The target is a RinA family phage transcriptional regulator from Anaerococcus.

Target sequence: MGNITKDLKKDRDRKRCNAIKELLEVHGINLQLIDEYKKDINEQKEKATCIRSSLSNASPFKGAVIAKDDMLIKALDKVKDLESELKATKEEVQKIKKAIKSINDSLAKSIIMRVWVYRSDSLRALANEYGISKDTVWRKSDVALLSLYKKLIK

Starting minibinder: MRVFEFLLGVPWEDIERMDSRELRALLEGLSGRQKRRLRAAVRQYERSGSSSPEVQRTLAAMRYLLREIMAA

Structure prediction before any mutation:
Amino acid sequence: MGNITKDLKKDRDRKRCNAIKELLEVHGINLQLIDEYKKDINEQKEKATCIRSSLSNASPFKGAVIAKDDMLIKALDKVKDLESELKATKEEVQKIKKAIKSINDSLAKSIIMRVWVYRSDSLRALANEYGISKDTVWRKSDVALLSLYKKLIK
Amino acid sequence: MRVFEFLLGVPWEDIERMDSRELRALLEGLSGRQKRRLRAAVRQYERSGSSSPEVQRTLAAMRYLLREIMAA
Repeated sequence: MGNITKDLKKDRDRKRCNAIKELLEVHGINLQLIDEYKKDINEQKEKATCIRSSLSNASPFKGAVIAKDDMLIKALDKVKDLESELKATKEEVQKIKKAIKSINDSLAKSIIMRVWVYRSDSLRALANEYGISKDTVWRKSDVALLSLYKKLIK
Repeated sequence: MRVFEFLLGVPWEDIERMDSRELRALLEGLSGRQKRRLRAAVRQYERSGSSSPEVQRTLAAMRYLLREIMAA
């Protein structure tokens, strides 16, 4: 009876940790996309500025002016589309961002961000960096993941 | 591979079985934002290097096709 209940809780917690890890991975991808959108928007705005400057020196050839007007319209339409996608992505990340921000333990927050959101580090690498046992880092990771599960999924 | 099942709506085993035409059709059906998300996920998993050769081959096929589709 006690072994069955302990096994059921362990399995539940493992499934919950796995579910939140997937959510955090998508969150990391969305954060990367926000940076990509900002970069691409700036590039398209700079392209539009260059096209406008070129139009002030336009050739009397009508076809060249029309082609540059089309390029300007396309650049501005692209900026509009990218800004709409950026806004949608920012809205998608808001709840998860707030939940992670609420984590008081700085090591737990580092585990969440570096290991599960960005996937830039392993738990072992973090344990070595902080000079703490692997078991301590794994336990802090599980506690933080279950806490986020409760805030974001339950 | 569950991230890719979530992003594509298809079991990973089915993605691995697709030929080049089927995979292209799947990727072309994605919105621009969905394509960008998939591209980022592929880059992340290729960089990690922790996947089997079969998975890495599928990731490379998706990277190649996404590059062509998004450049067009």

Every structure and outcome here comes from a computer prediction, not from a laboratory measurement.

The first trial combines R2Q, R33M and R36E. In the starting design, binder R2 forms a salt bridge with target E22, R33 with target E92, and R36 with target D40, while R36 also lies against target L33 and Y37. The edits are predicted to impair binding severely, leaving the starting design as the incumbent. No reliable pose emerges. Removing these positive charges and adding a negative one probably suits this acidic surface poorly, though the edits' separate effects are unknown.

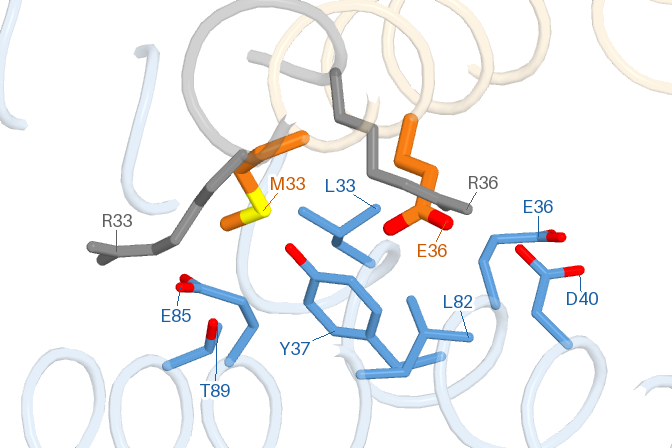
R33M and R36E near target L33, Y37, D40 and T89, with old side chains gray, new ones orange and target residues blue. Here and below, any dashes link polar atoms that lie close in one sampled model; the text goes by what most predictions agree on, which may be fewer bonds.

Next, Q44T replaces a binder glutamine that hydrogen bonds to target E25. The change is predicted to impair binding and is dropped. Threonine bonds to target Q32 instead, and binder R36 loses its packing against target L33. The shorter, branched side chain may shift how the helix sits.

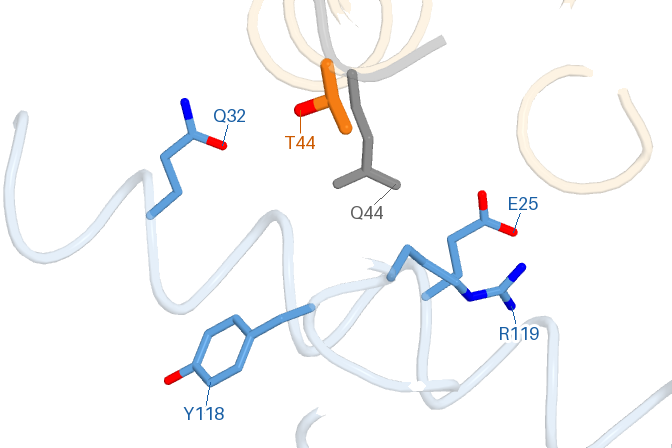
Q44T with target E25 and Q32.

K35L and Y45H come together. Binder K35 has no lasting contact with the target, while Y45 rests against target E25 and hydrogen bonds to it. The pair is predicted to improve binding and becomes the incumbent. L35 makes no lasting contact either, and H45 keeps the hydrogen bond without the packing. Elsewhere, binder Q44 gains a bond to target Q32, and R36 no longer sits near the like charge of target K78. A subtle repositioning may help, but neither edit can take the credit alone.

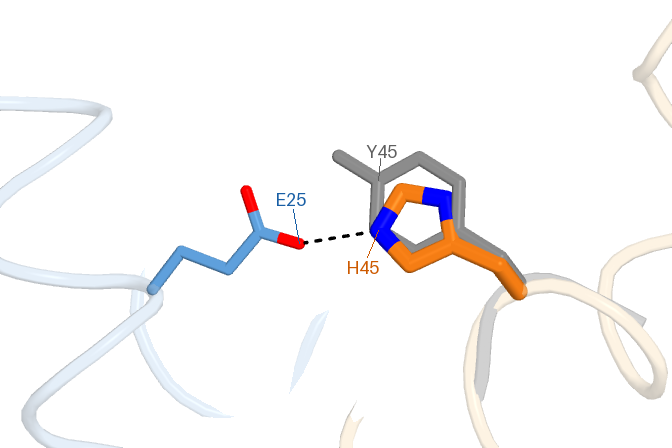
Y45H beside target E25.

R43L removes the salt bridge between binder R43 and target E36. Predicted binding is essentially unchanged, and the incumbent stays. Leucine finds no steady partner, and binder Q44 loses its bond to target Q32. The bridge seems dispensable, perhaps because other binder arginines also pair with E36.

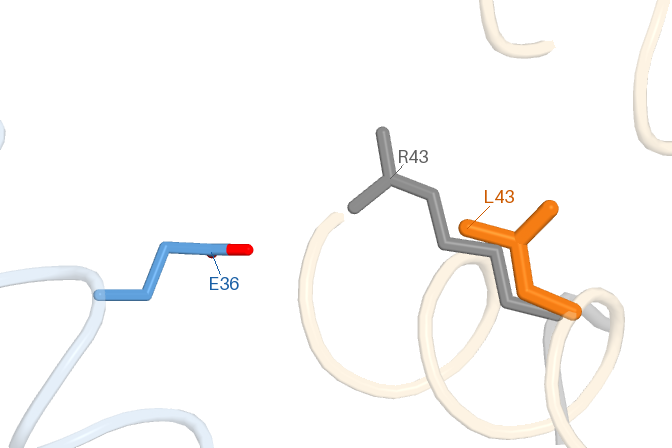
R43L beside target E36.

The next trial pairs R2I with R36N. Binder R2 pairs with target E22, and R36 now bridges target E36 and D40 while packing against L33 and Y37. A large loss of binding is predicted, and both edits are discarded. The binder has no dependable placement, plausibly because neither replacement can form a salt bridge.

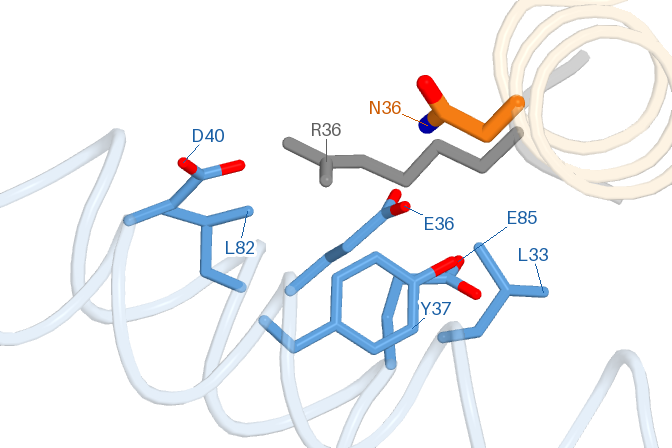
R36N among target L33, E36, Y37 and D40.

R33Y, R36K and A41F alter one binder helix. R33 touches target Y37, A88, T89 and E92, R36 reaches target E36 and D40, and A41 only grazes target I29. Together they are predicted to impair binding greatly, so the incumbent stands. The pose is uncertain even though lysine keeps the charge at position 36. Lysine may be a poor substitute for arginine's broad, hydrogen-bonding tip, or the new aromatic rings may crowd the interface.

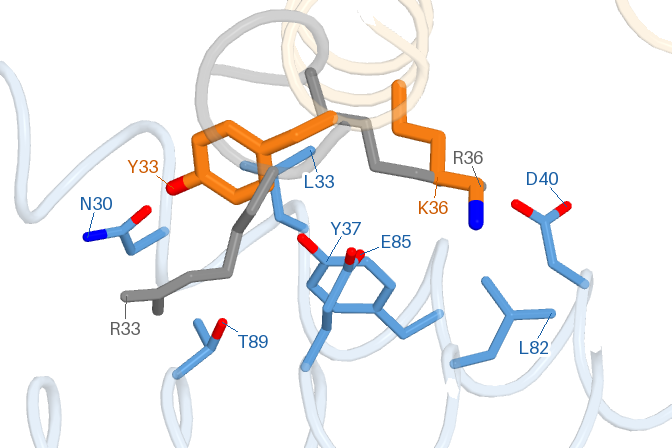
R36K and R33Y near target L33, Y37, D40 and T89.

Another trial brings together R36Q, R43H and Q44L. Both binder arginines pair with target E36, R36 also with D40, and binder Q44 bonds to target E25 and Q32 and touches R119. Predicted binding falls sharply, and the set is rejected. No trustworthy pose remains. Since losing R43 was tolerated earlier, suspicion falls more on positions 36 and 44.

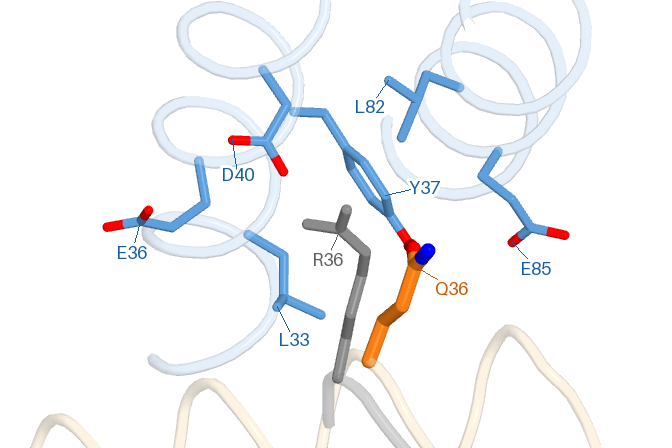
R36Q with target L33, E36, Y37 and D40.

R2P, R33L and A40V follow. Binder R2 and R33 form salt bridges with target E22 and E92, respectively, while A40 just brushes target I29, Q32 and L33. This combination is predicted to impair binding heavily and is set aside. The complex cannot be placed with confidence. The lost charges are a possible cause, as is proline, which can disturb a helix.

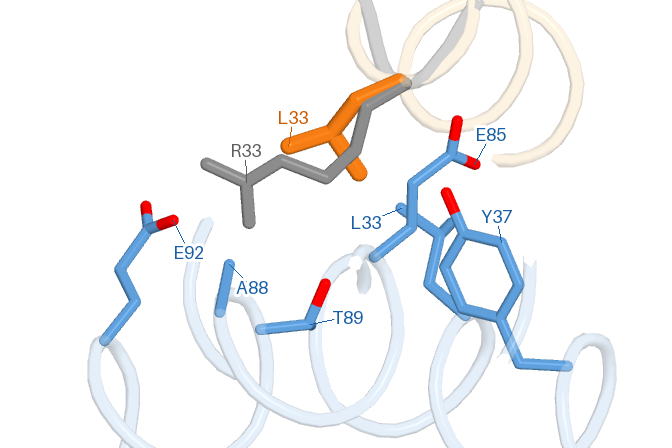
R33L overlaid on the earlier design's pose, near target Y37, A88, T89 and E92.

R37N is tried alone. Binder R37 stretches across target I29 and L33 and forms a salt bridge with E92. The edit is predicted to impair binding drastically, and the incumbent is kept. With no reliable pose to inspect, one can only suggest that asparagine is too short to cover that hydrophobic patch.

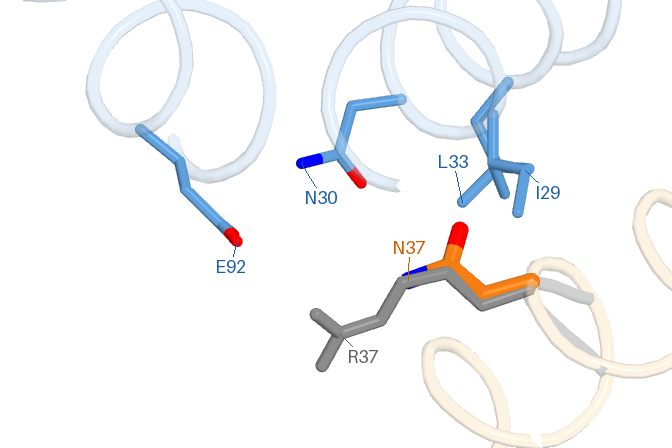
R37N overlaid on the earlier design's pose, with target I29, N30, L33 and E92.

R37Q replaces the same arginine, with its contacts to target I29, L33 and E92. This edit is predicted to improve binding and is carried forward. Glutamine keeps the packing on I29 and L33 and trades the salt bridge for a hydrogen bond to target N30. Packing against target E22 also passes from binder R2 to F6. Positive charge is evidently unnecessary here, and one more methylene than asparagine seems to give the amide the reach it needs.

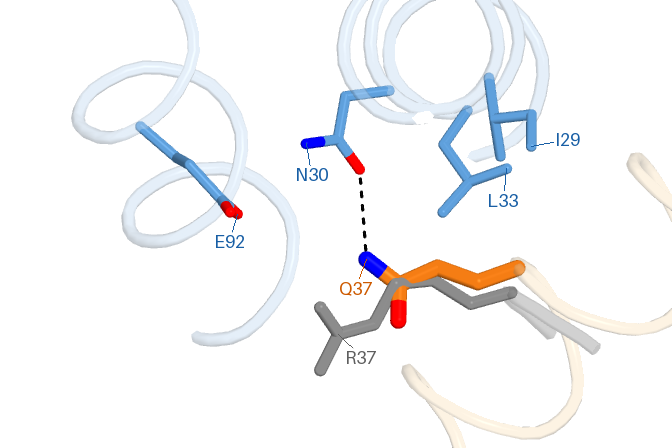
R37Q with target I29, N30, L33 and E92.

Now R36Q is made on its own, removing the binder arginine that lies on target L33 and Y37 and pairs with E36 and D40. The predicted damage to binding is severe, so R36 stays. No credible pose is found. This isolates position 36: a neutral amide apparently cannot replace arginine's mix of reach, packing and charge, which could also account for the earlier losses involving this residue.

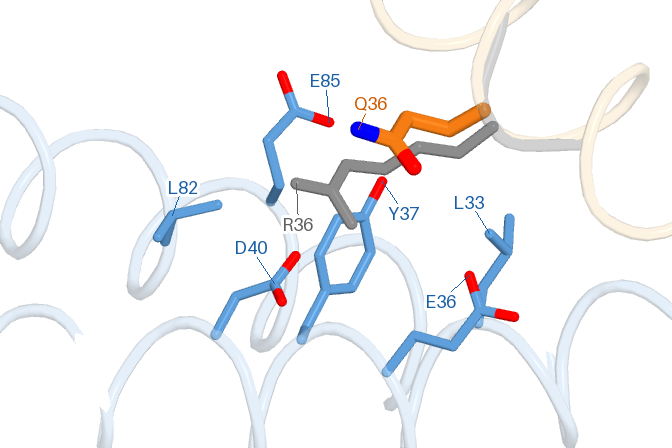
R36Q near target L33, E36, Y37 and D40.

V3Q, R36L and H45N change the binder's V3 and H45, which both contact target E25, along with R36 and its bridges to target E36 and D40. The trio is predicted to impair binding greatly and is not kept. Again the pose is unresolved. Leucine could offer packing but no charge, so losing R36 may be explanation enough.

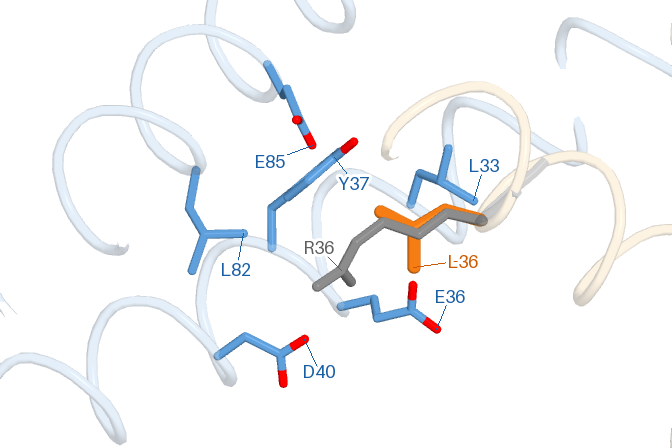
R36L overlaid on the earlier design's pose, among target L33, E36, Y37 and D40.

The next edits are A40I, Q44N and Y64D. Binder A40 scarcely reaches target I29, Q32 and L33, Q44 bonds to target E25 and Q32 and touches R119, and Y64 has no persistent target contact. The set is predicted to improve binding, making it the new incumbent. I40 packs against target I29, Q32, L33 and E36, N44 keeps only the bond to Q32, and D64 stays clear of the interface. Binder R2 regains its packing on target E22, while binder R33 loses packing on target E85 and Q37 on target L33. Isoleucine filling the space left by alanine is an appealing explanation, though no trial isolates it.

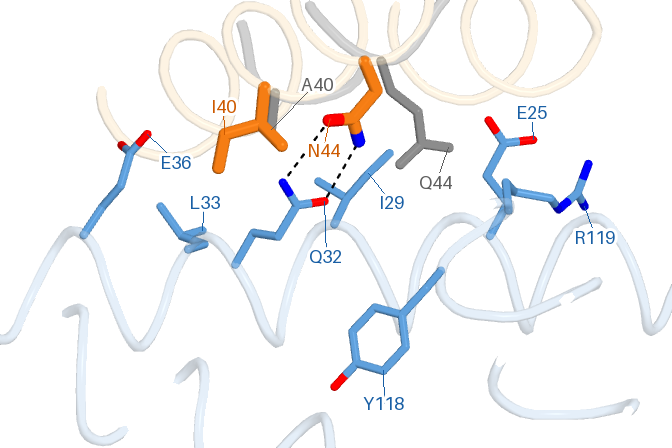
A40I and Q44N with target E25, I29, Q32, L33 and E36.

Q37Y is then combined with A41T. Binder Q37 packs on target I29 and bonds to N30, and A41 lightly touches I29. Binding is predicted to suffer badly, and the incumbent holds. Both new residues pack on I29, but the N30 bond disappears, as do binder F6's contact with target V26 and N44's bond to target Q32. Binder R33 gains a salt bridge to target E85. The added bulk may push the helices out of their close fit.

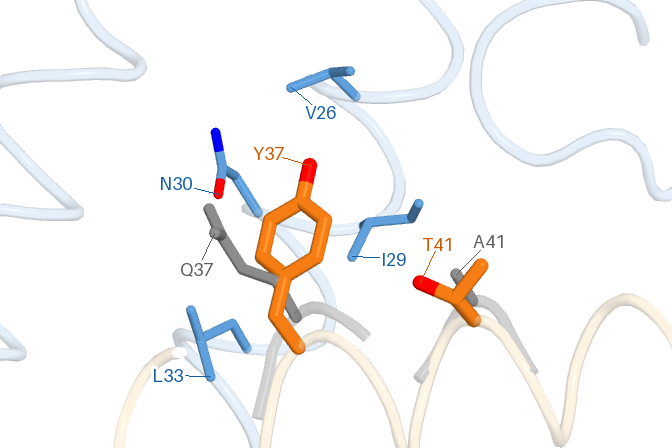
Q37Y and A41T near target V26, I29, N30 and L33.

R33M and I40N replace binder R33, which bonds to target T89 and pairs with E92, and I40, which covers target I29, Q32, L33 and E36. They are predicted to impair binding and are dropped. M33 only packs against T89 and E92, while N40 swaps packing for hydrogen bonds to Q32 and E36. Binder R43 and N44 also lose their links to target E36 and Q32. The new hydrogen bonds seem poor compensation for the lost charge and hydrophobic cover.

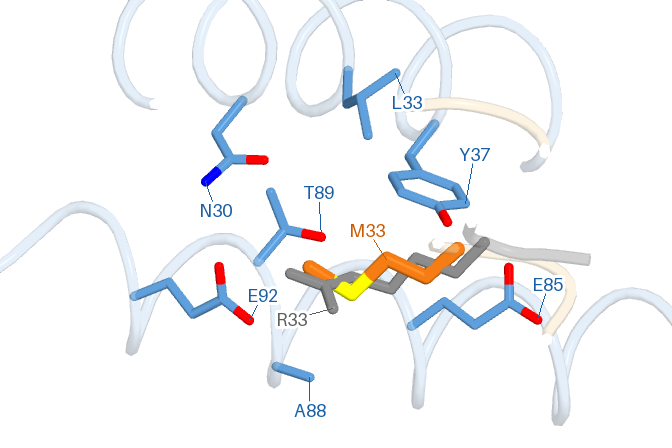
R33M with target A88, T89 and E92.

R33K, Q37M and N44H act on binder residues that hydrogen bond to target T89, N30 and Q32, respectively, with R33 also bridging to E92. Weaker binding is predicted, so none is retained. K33 keeps the salt bridge and packs on target L33, M37 still packs on target I29, and H44 still bonds to Q32. The bonds to T89 and N30 are gone, suggesting that charge and packing alone fall short here.

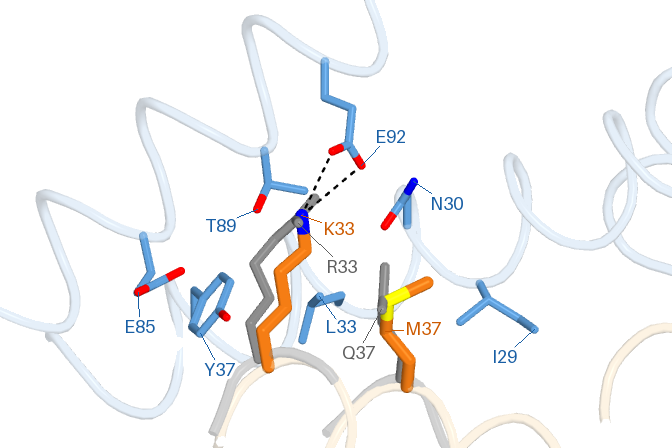
R33K and Q37M near target I29, N30, L33, T89 and E92.

R33Y and N44D change binder R33, again engaged with target T89 and E92, and N44, bonded to target Q32. The pair is predicted to impair binding, and the incumbent remains. Y33 hydrogen bonds to target N30 and E92 and packs on L33, D44 keeps the Q32 bond, and binder R2 loses its packing on target E22. Removing a positive charge while adding a negative one near acidic target residues probably outweighs the new contacts.

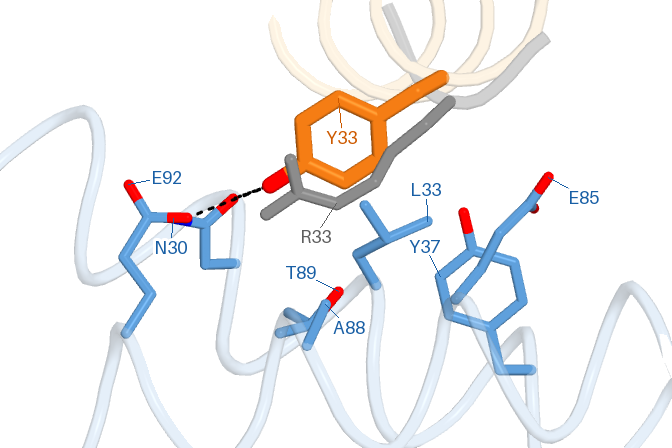
R33Y with target N30, L33, T89 and E92.

The best design carries K35L, R37Q, A40I, Q44N, Y45H and Y64D. It has a confidently modelled interface and is predicted to bind far better than the starting design.

Final sequence: MRVFEFLLGVPWEDIERMDSRELRALLEGLSGRQLRQLRIAVRNHERSGSSSPEVQRTLAAMRDLLREIMAA

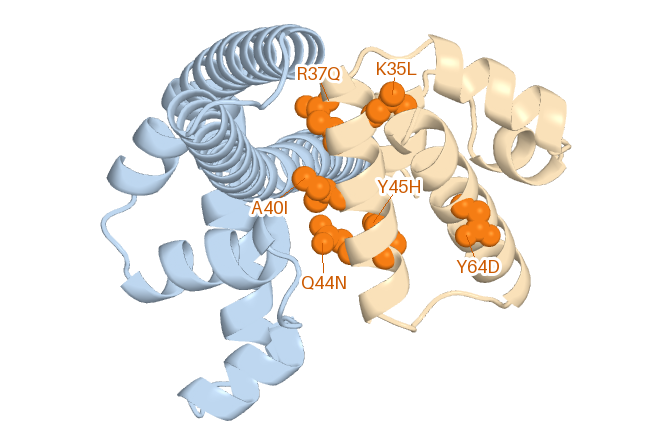
The final complex, with the target pale blue, the binder pale orange and the side chains changed from the start as orange spheres.

Against this target, the predictions favor a binder helix that covers the hydrophobic patch at target I29 and L33 and meets the surrounding acids with arginines. The clearest preference is for binder R36, which packs on target L33 and Y37 and pairs with D40. Binder R33, reaching target T89 and E92, also looks worth keeping, although it was never changed alone. Binder R39 and R43 pair with target E36, with R43 appearing optional.

Over the patch, the favored residues are glutamine at binder position 37, long enough to pack on target I29 and bond to N30, and hydrophobic isoleucine at 40. Polar N44 and H45 on the binder supply hydrogen bonds to target Q32 and E25, while R2, V3 and F6 on its first helix contact target E22, E25 and V26. The predictions argue against any tested replacement of binder R36, asparagine at 37 and threonine at 44. With less certainty, because the edits came in groups, they also disfavor extra bulk at 37 and 41, a polar residue at 40, and acidic side chains facing the target's own.